Designing an antibody Fv against a helix-hairpin-helix domain

This site presents a chemical problem: how to grip a glycine-containing hairpin loop whose flanks bristle with flexible, positively charged side chains. Both the exposed backbone and the charges interact well with water, so a binder must replace any hydrogen bonds it displaces. The target is a helix-hairpin-helix DNA-binding motif class 1 domain-containing protein from Rubritalea, and the sequence shown may be one domain of it.

Target: MALDSNKVITESISINTSSRDELMQLPGIGETTANAIIEGRPFKLVTDITKVRGIGPKTLEKLKPYITL

Starting Fv: VH: QVQLVQSGAEVKKPGASVKVSCKASGYIDDSYSMHWVRQAPGQGLEWIGEFVPVNGELNYNEKFKSKATMTVDTSTNTAYMELSSLRSEDTAVYYCASLPFDEVVDPGDYWGQGTLVTVSS VL: DIQMTQSPSSLSASVGDRVTITCSASSSVRRFYWYQQKPGKAPKLLIYDASTLESGVPSRFSGSGSGTDYTFTISSLQPEDIATYYCQQDTRVPLTFGQGTKVEIK

Co-folded model of the target and the binder:
């Protein structure tokens, strides 16, 4: 039986250039959060994503393996 | 366990300023943000602004941007809010609150006891 | 700004009654909270993320909804539930509260 882990992110997702649908592949990132990421662009550092409401230090830790500028 | 302790009630004349303090008596991690909320007598809650420790931002409700100035002294774990050019409609209870910012955590909320600011001529 | 409209503004019910409060947002939100404020006290968070109870909150309280329409329910009203209840969004600055719903016992 296929598990959700079969939705493996094989390349890093750019917080500055990836599409909303690509951002929504990130763990815990739904449509409204993806839109908020896009509205907050550009980010100068990966850690600047914490300016998006709901992305605090623990959410950032979950995202770090999958995101780039 | 965290307690937020606010400075005492103030009575001011129109045109004066007041500075309200909010001291945290324990550790509050960066998954929280520090908020100021007011409640005029018999009225609802109105958000003034917040400090977000994880990114260092100060976010103001535009309505209060020229009225309120928020500062934080991390060495004493004390937040401050200064209200300027006080008018009678600024009469309210002012609360500080530490509320969840990060979606991942399930922490409780922490509220100060409130500070009554009365502005009368 | 996202406007939050609660209904009703006040209600009076008997002990044991089911109480329902609604909150409509002027645009879609996702960081949605319910607070209880008893007379003379600071607000207290009851429900976060629309439906998740805070630790120590009695199971008679519940929340549901998504997008723009949210519901808060007390399944069996108790005397200690006399309070004003507020919805709040934390999706977009400025954070906004509903106008409050005052709950009283008949």
């Amino acid at each position: 039986m296929a598990l959700d882990s079969n939705k493996v992110i094989t390349e890093s997702i750019s917080i500055n250039t990836s599409s909303r649908d690509e951002l929504m592949q990130l763990p815990g990132i739904g449509e409204t959060t993806a839109n908020a990421i896009i509205e907050g662009r550009p980010f100068k550092l990966v850690t600047d994503i914490t300016k998006v409401r709901g992305i605090g230090p623990k959410t950032l830790e979950k995202l770090k393996p999958y995101i780039t500028l | 366990q965290v307690q937020l302790v606010q400075s005492g009630a103030e009575v001011k004349k129109p045109g004066a300023s007041v500075k309200v303090s909010c001291k945290a008596s324990g550790y509050i991690d960066d998954s929280y943000s520090m908020h100021w909320v007011r409640q005029a007598p018999g009225q609802g809650l109105e958000w003034i602004g917040e400090f977000v420790p994880v990114n260092g931002e100060l976010n103001y409700n535009e309505k209060f941007k020229s009225k309120a100035t928020m500062t934080v002294d991390t060495s004493t774990n004390t937040a401050y809010m200064e209200l300027s050019s006080l008018r009678s409609e600024d009469t309210a209870v002012y609360y500080c609150a530490s509320l969840p910012f990060d979606e991942v955590v399930d922490p409780g909320d922490y509220w100060g006891q409130g500070t009554l600011v009365t502005v009368s001529s | 700004d996202i406007q939050m409209t609660q209904s009703p503004s006040s209600l009076s019910a008997s002990v044991g009654d089911r109480v329902t409060i609604t909150c409509s947002a002027s645009s879609s939100v996702r960081r949605f909270y319910w607070y209880q404020q008893k007379p003379g006290k600071a607000p207290k968070l009851l429900i976060y993320d629309a439906s998740t109870l805070e630790s120590g909150v009695p199971s008679r309280f519940s929340g549901s909804g998504s997008g723009t329409d949210y519901t808060f329910t007390i399944s069996s009203l108790q005397p200690e539930d006399i309070a004003t209840y507020y919805c709040q969004q934390d999706t977009r600055v400025p954070l906004t509260f509903g106008q409050g719903t005052k709950v009283e016992i008949k």

All structures and outcomes here are computer predictions rather than measurements, with designs ranked by how a model judges their interfaces. Numbering is sequential along each chain, not by an antibody scheme. Binder residues are marked heavy or light, and unmarked residues belong to the target. Each round modifies the incumbent, the best design so far.

1. Heavy S31Y scores far below the starting design. The serine, in CDR-H1, only grazes target P57 and K58, and with tyrosine there the model cannot place the Fv reliably. A plausible inference is that the ring has no room so close to the start of the target's helix.

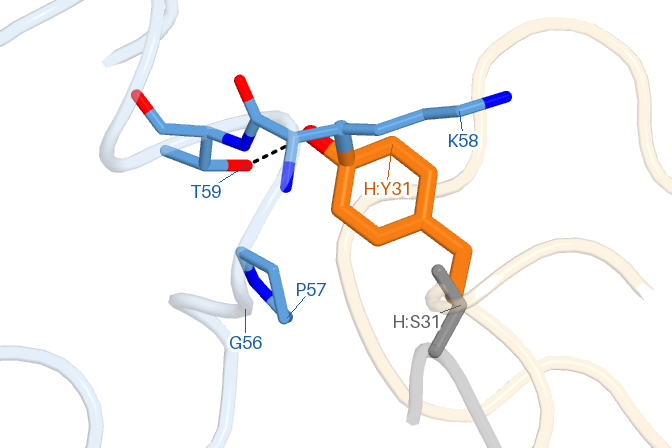
Heavy S31Y beside target P57 and K58, with the old side chain gray, the new one orange and target residues blue. Only one of the repeated predictions is pictured each time, with dashes for its possible hydrogen bonds; only those that persist from model to model count as bonds in the text.

2. Heavy V54A ranks about level with the incumbent and is not kept. This CDR-H2 valine rests against target T50 and P57, while alanine reaches only P57. The packing against T50 therefore seems dispensable.

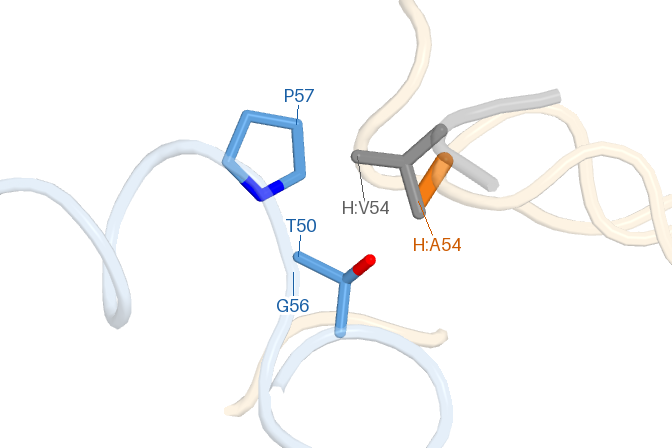
Heavy V54A with target T50, G56 and P57.

3. Heavy F101Y ranks better and becomes the incumbent. In CDR-H3, either ring lies against target R53, I55 and G56. Tyrosine adds a hydrogen bond to the backbone of T50, and its own backbone now bonds to that of G54. The hydroxyl probably helps by satisfying an exposed peptide group at no cost to the aromatic packing.

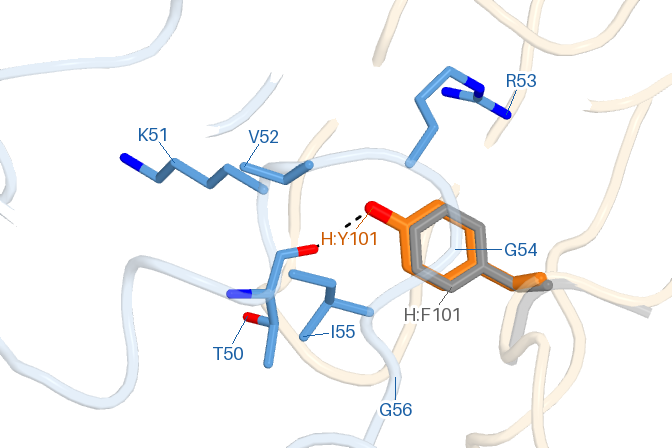
Heavy F101Y with the target stretch from T50 to G56.

4. Light T91N makes little difference, so threonine stays. This CDR-L3 residue skims target R53, and asparagine skims both R53 and T32. Elsewhere, a backbone hydrogen bond appears between light D90 and R53, while light R30 loses its bond to the R53 backbone. The two changes may offset each other.

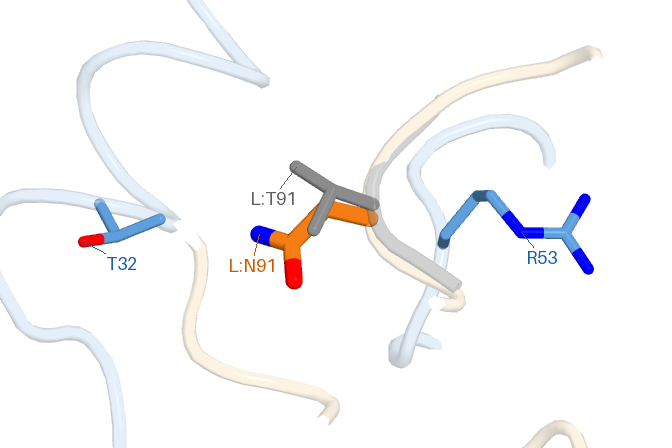
Light T91N near target T32 and R53.

5. With heavy E57D, the ranking is essentially unchanged and the incumbent stands. The CDR-H2 glutamate leans on target K51, whereas aspartate forms a salt bridge with it. An ion pair with a mobile lysine often yields little because both charges must shed water, which may be the case here.

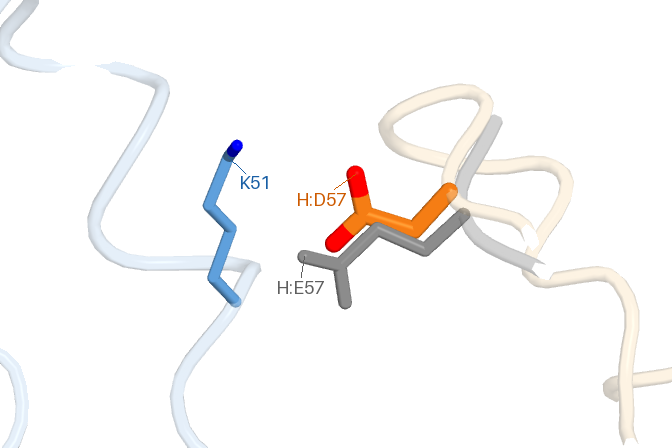
Heavy E57D beside target K51.

6. Heavy D102W ranks far worse. The CDR-H3 aspartate sits against target G56, P57 and K58, and hydrogen bonds to the backbone of G56, K58 and T59 and to the T59 side chain. The tryptophan variant has no dependable pose. The first turn of a helix exposes backbone NH groups that suit a small carboxylate, and a bulky indole presumably both forfeits those bonds and crowds the site.

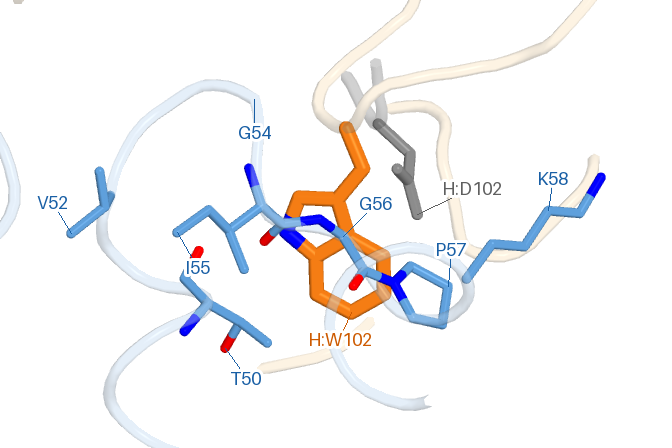
Heavy D102W, overlaid on the incumbent's pose, with target G54 through K58.

7. Together, heavy S31Y, light R92H and light V93I score far below the incumbent. Beforehand, heavy S31 grazes target P57 and K58, while in CDR-L3 light R92 forms a salt bridge with E39 and light V93 brushes R53. Afterwards, no trustworthy complex emerges. Heavy S31Y did the same alone in round 1 and could account for this, so the light substitutions cannot be judged.

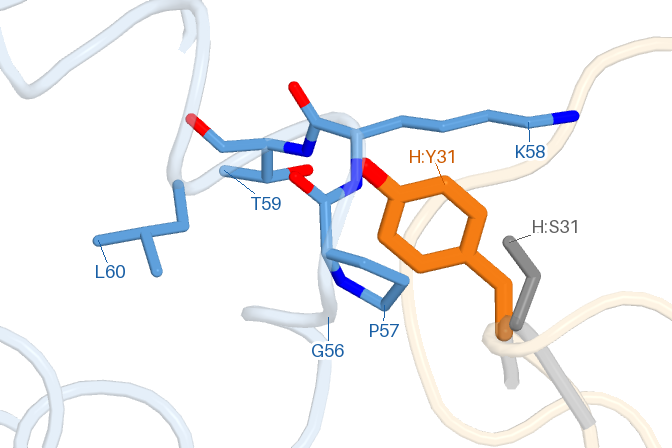
Heavy S31Y, superimposed on the incumbent's pose, with target G56 through L60.

8. Heavy V54Q ranks far worse. Valine's contacts with target T50 and P57 give way to an uncertain placement of the whole Fv. Since alanine is tolerated here, the likely trouble is glutamine's extra length or polarity in a spot suited to a small nonpolar group.

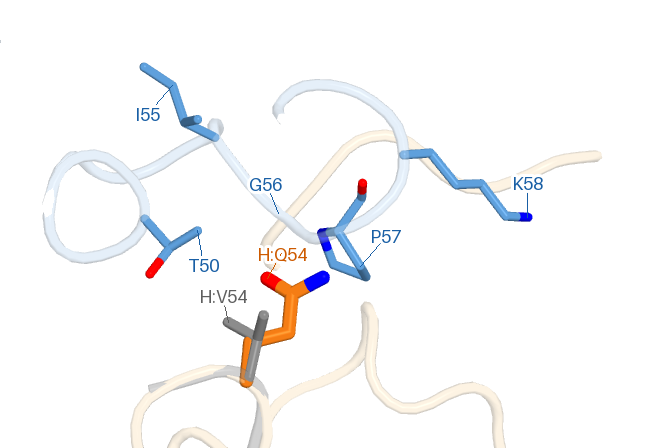
Heavy V54Q, laid onto the incumbent's pose, near target T50 and P57.

9. Heavy H35W scores below the incumbent. The CDR-H1 histidine makes marginal contact with target R53, and tryptophan holds no consistent contact at all. Heavy V105 gains packing against K58, but light R31 loses its packing against R53. The larger ring may act indirectly, by shifting neighboring loops.

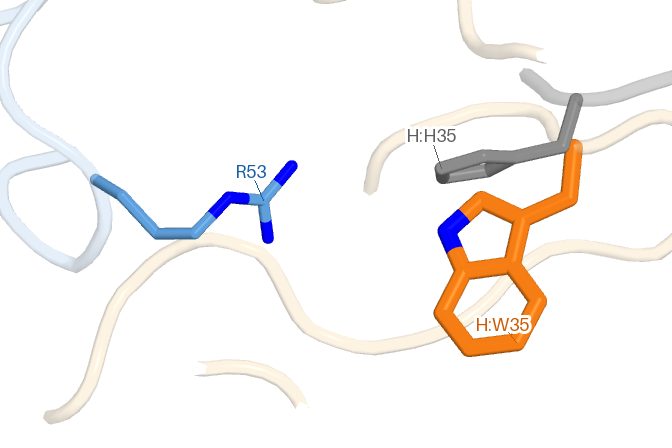
Heavy H35W with target R53.

10. The combination of heavy S31D, heavy D102M and light R31T ranks far worse. In the incumbent, heavy S31 lies at the edge of target P57 and K58, heavy D102 bonds to the start of the helix, and light R31 in CDR-L1 rests on R53 and G54. The variant cannot be docked with confidence. Round 6 makes the loss of heavy D102 a natural suspect, but no substitution is isolated here.

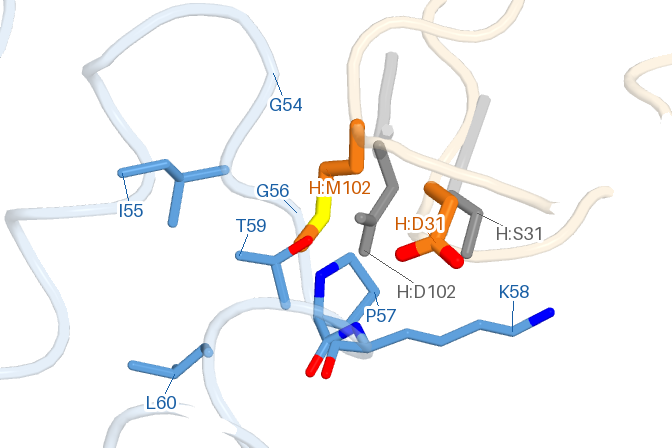
Heavy D102M and heavy S31D, overlaid on the incumbent's pose, with target G54 through L60.

11. Heavy D29A, light R31G and light L95R jointly score far below the incumbent. Originally, heavy D29 in CDR-H1 just reaches target K58, light R31 lies against R53 and G54, and light L95 in CDR-L3 brushes R53. The model finds no convincing arrangement for the variant. Glycine removes a packing side chain and the new arginine may repel R53, but the effects cannot be separated.

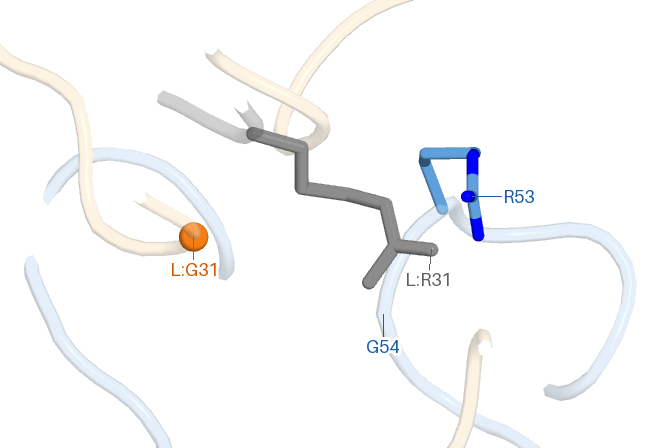
Light R31G beside target R53 and G54.

12. Light R92K roughly ties with the incumbent and is not adopted. Arginine's salt bridge to target E39 disappears, and lysine makes only a glancing contact with R53. That bridge apparently adds little to predicted binding.

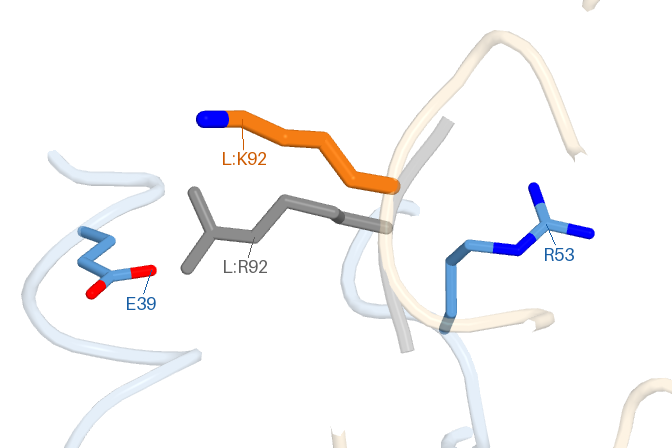
Light R92K with target E39 and R53.

13. Heavy E103D scores above the incumbent and is carried forward. Both acids, in CDR-H3, nestle against target G54 and share a backbone-to-backbone hydrogen bond with it, so the local contacts do not explain the gain. Light R30 does acquire a hydrogen bond to T33, and the shorter side chain may let the light chain settle differently.

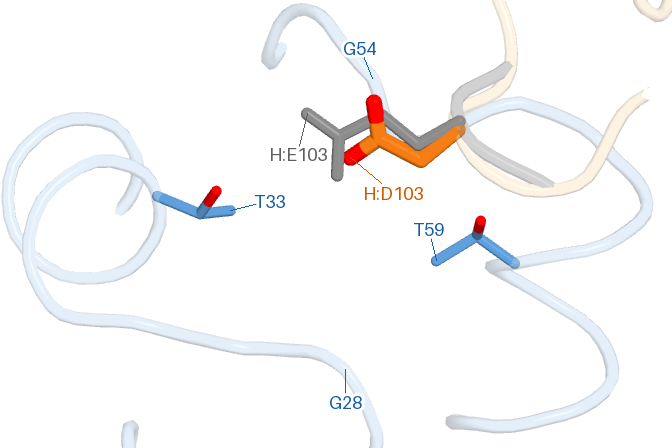
Heavy E103D with target G28, T33, G54 and T59.

14. Heavy E57K leaves the ranking about where it is, and glutamate remains. Glutamate at this stage both touches target K51 and forms a salt bridge with it, while lysine keeps no stable target contact. Even a charge reversal is tolerated, which suggests, as round 5 does, that this ion pair matters little.

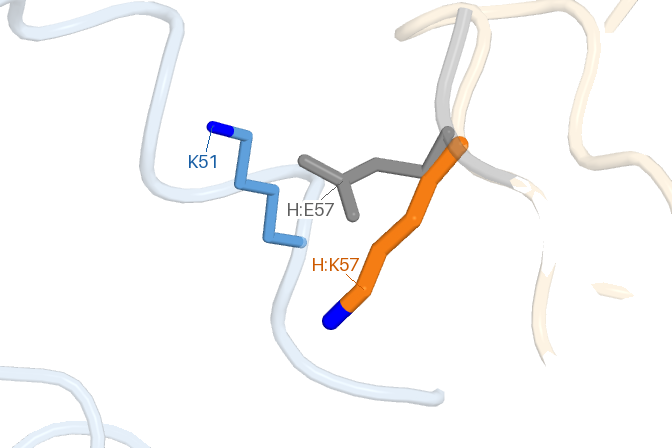
Heavy E57K near target K51.

15. A variant carrying heavy Y101L, heavy V105I and light R30P ranks far worse. Leucine touches only target P57, giving up tyrosine's hydrogen bonds and its packing along the hairpin. Isoleucine, also in CDR-H3, loses valine's faint contact with K58. Proline in CDR-L1 still meets T32 but lacks arginine's bonds to T33 and the R53 backbone. CDR-H2 also loses the heavy V54 packing against T50, the heavy N55 bond to the T50 backbone and the heavy E57 bridge to K51, although light D90 gains a backbone hydrogen bond with R53. Given round 3, losing the tyrosine probably contributes, but its share is unknown.

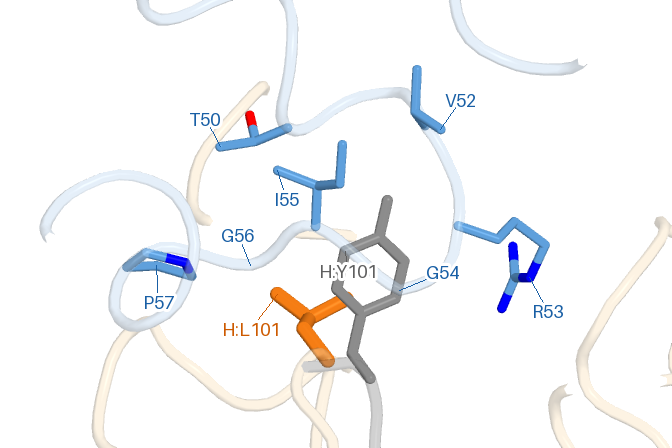
Heavy Y101L with target T50 and V52 through P57.

16. Heavy E57Q, heavy V104T and light T91N together rank better, and all are kept. Glutamine stays against target K51 without the salt bridge. In CDR-H3, valine contacts K58, T59 and K62, while the similarly shaped threonine keeps both lysine contacts and hydrogen bonds to T59. Light N91 only skims T32 and R53, as its predecessor does. Two bonds to the target backbone are lost, from heavy D102 to G56 and from light R30 to R53. Earlier single substitutions at heavy 57 and light 91 are neutral, which makes the new hydroxyl an attractive explanation, but heavy V104T is never tested alone.

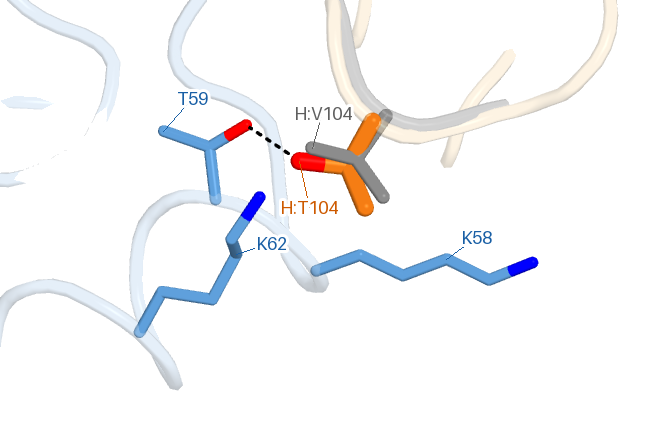
Heavy V104T with target K58, T59 and K62.

The round 16 design is the best overall. It carries heavy E57Q, F101Y, E103D and V104T plus light T91N, ranks far better than the start, and has a confidently predicted interface.

Final Fv: VH: QVQLVQSGAEVKKPGASVKVSCKASGYIDDSYSMHWVRQAPGQGLEWIGEFVPVNGQLNYNEKFKSKATMTVDTSTNTAYMELSSLRSEDTAVYYCASLPYDDTVDPGDYWGQGTLVTVSS VL: DIQMTQSPSSLSASVGDRVTITCSASSSVRRFYWYQQKPGKAPKLLIYDASTLESGVPSRFSGSGSGTDYTFTISSLQPEDIATYYCQQDNRVPLTFGQGTKVEIK

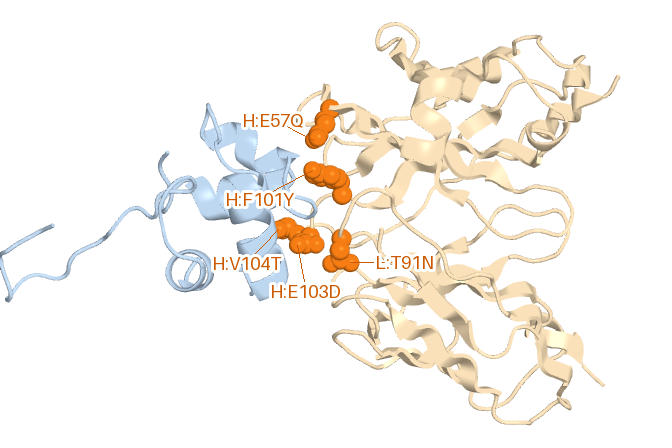
The final complex, with the target pale blue, the binder pale orange and side chains that differ from the start as orange spheres.

For this target, the predictions favor a CDR-H3 that pairs with the backbone of the hairpin and the helix after it. Heavy 101 prefers tyrosine, whose ring lies on target R53, I55 and G56 and which bonds to the backbone from T50 to V52. Heavy 102 suits a small carboxylate facing K58 and T59, and heavy 103 does better with aspartate than glutamate beside G54. Threonine at heavy 104 fits T59, though its support comes only from a combination.

In the final model, target R53 forms salt bridges with heavy E50 and light D90 and is flanked by light R31 and light L95. The acids are never varied and the other two change only in combinations, so keeping them is prudent but of unproven value. The salt bridges from heavy 57 to K51 and from light 92 to E39 appear optional.

The predictions favor keeping heavy 54 small and nonpolar, and avoiding large aromatic side chains at heavy 31, 35 and 102. A residue that scarcely contacts this target does not necessarily have room to grow, and modest substitutions that preserve shape while refining polar contacts fare best.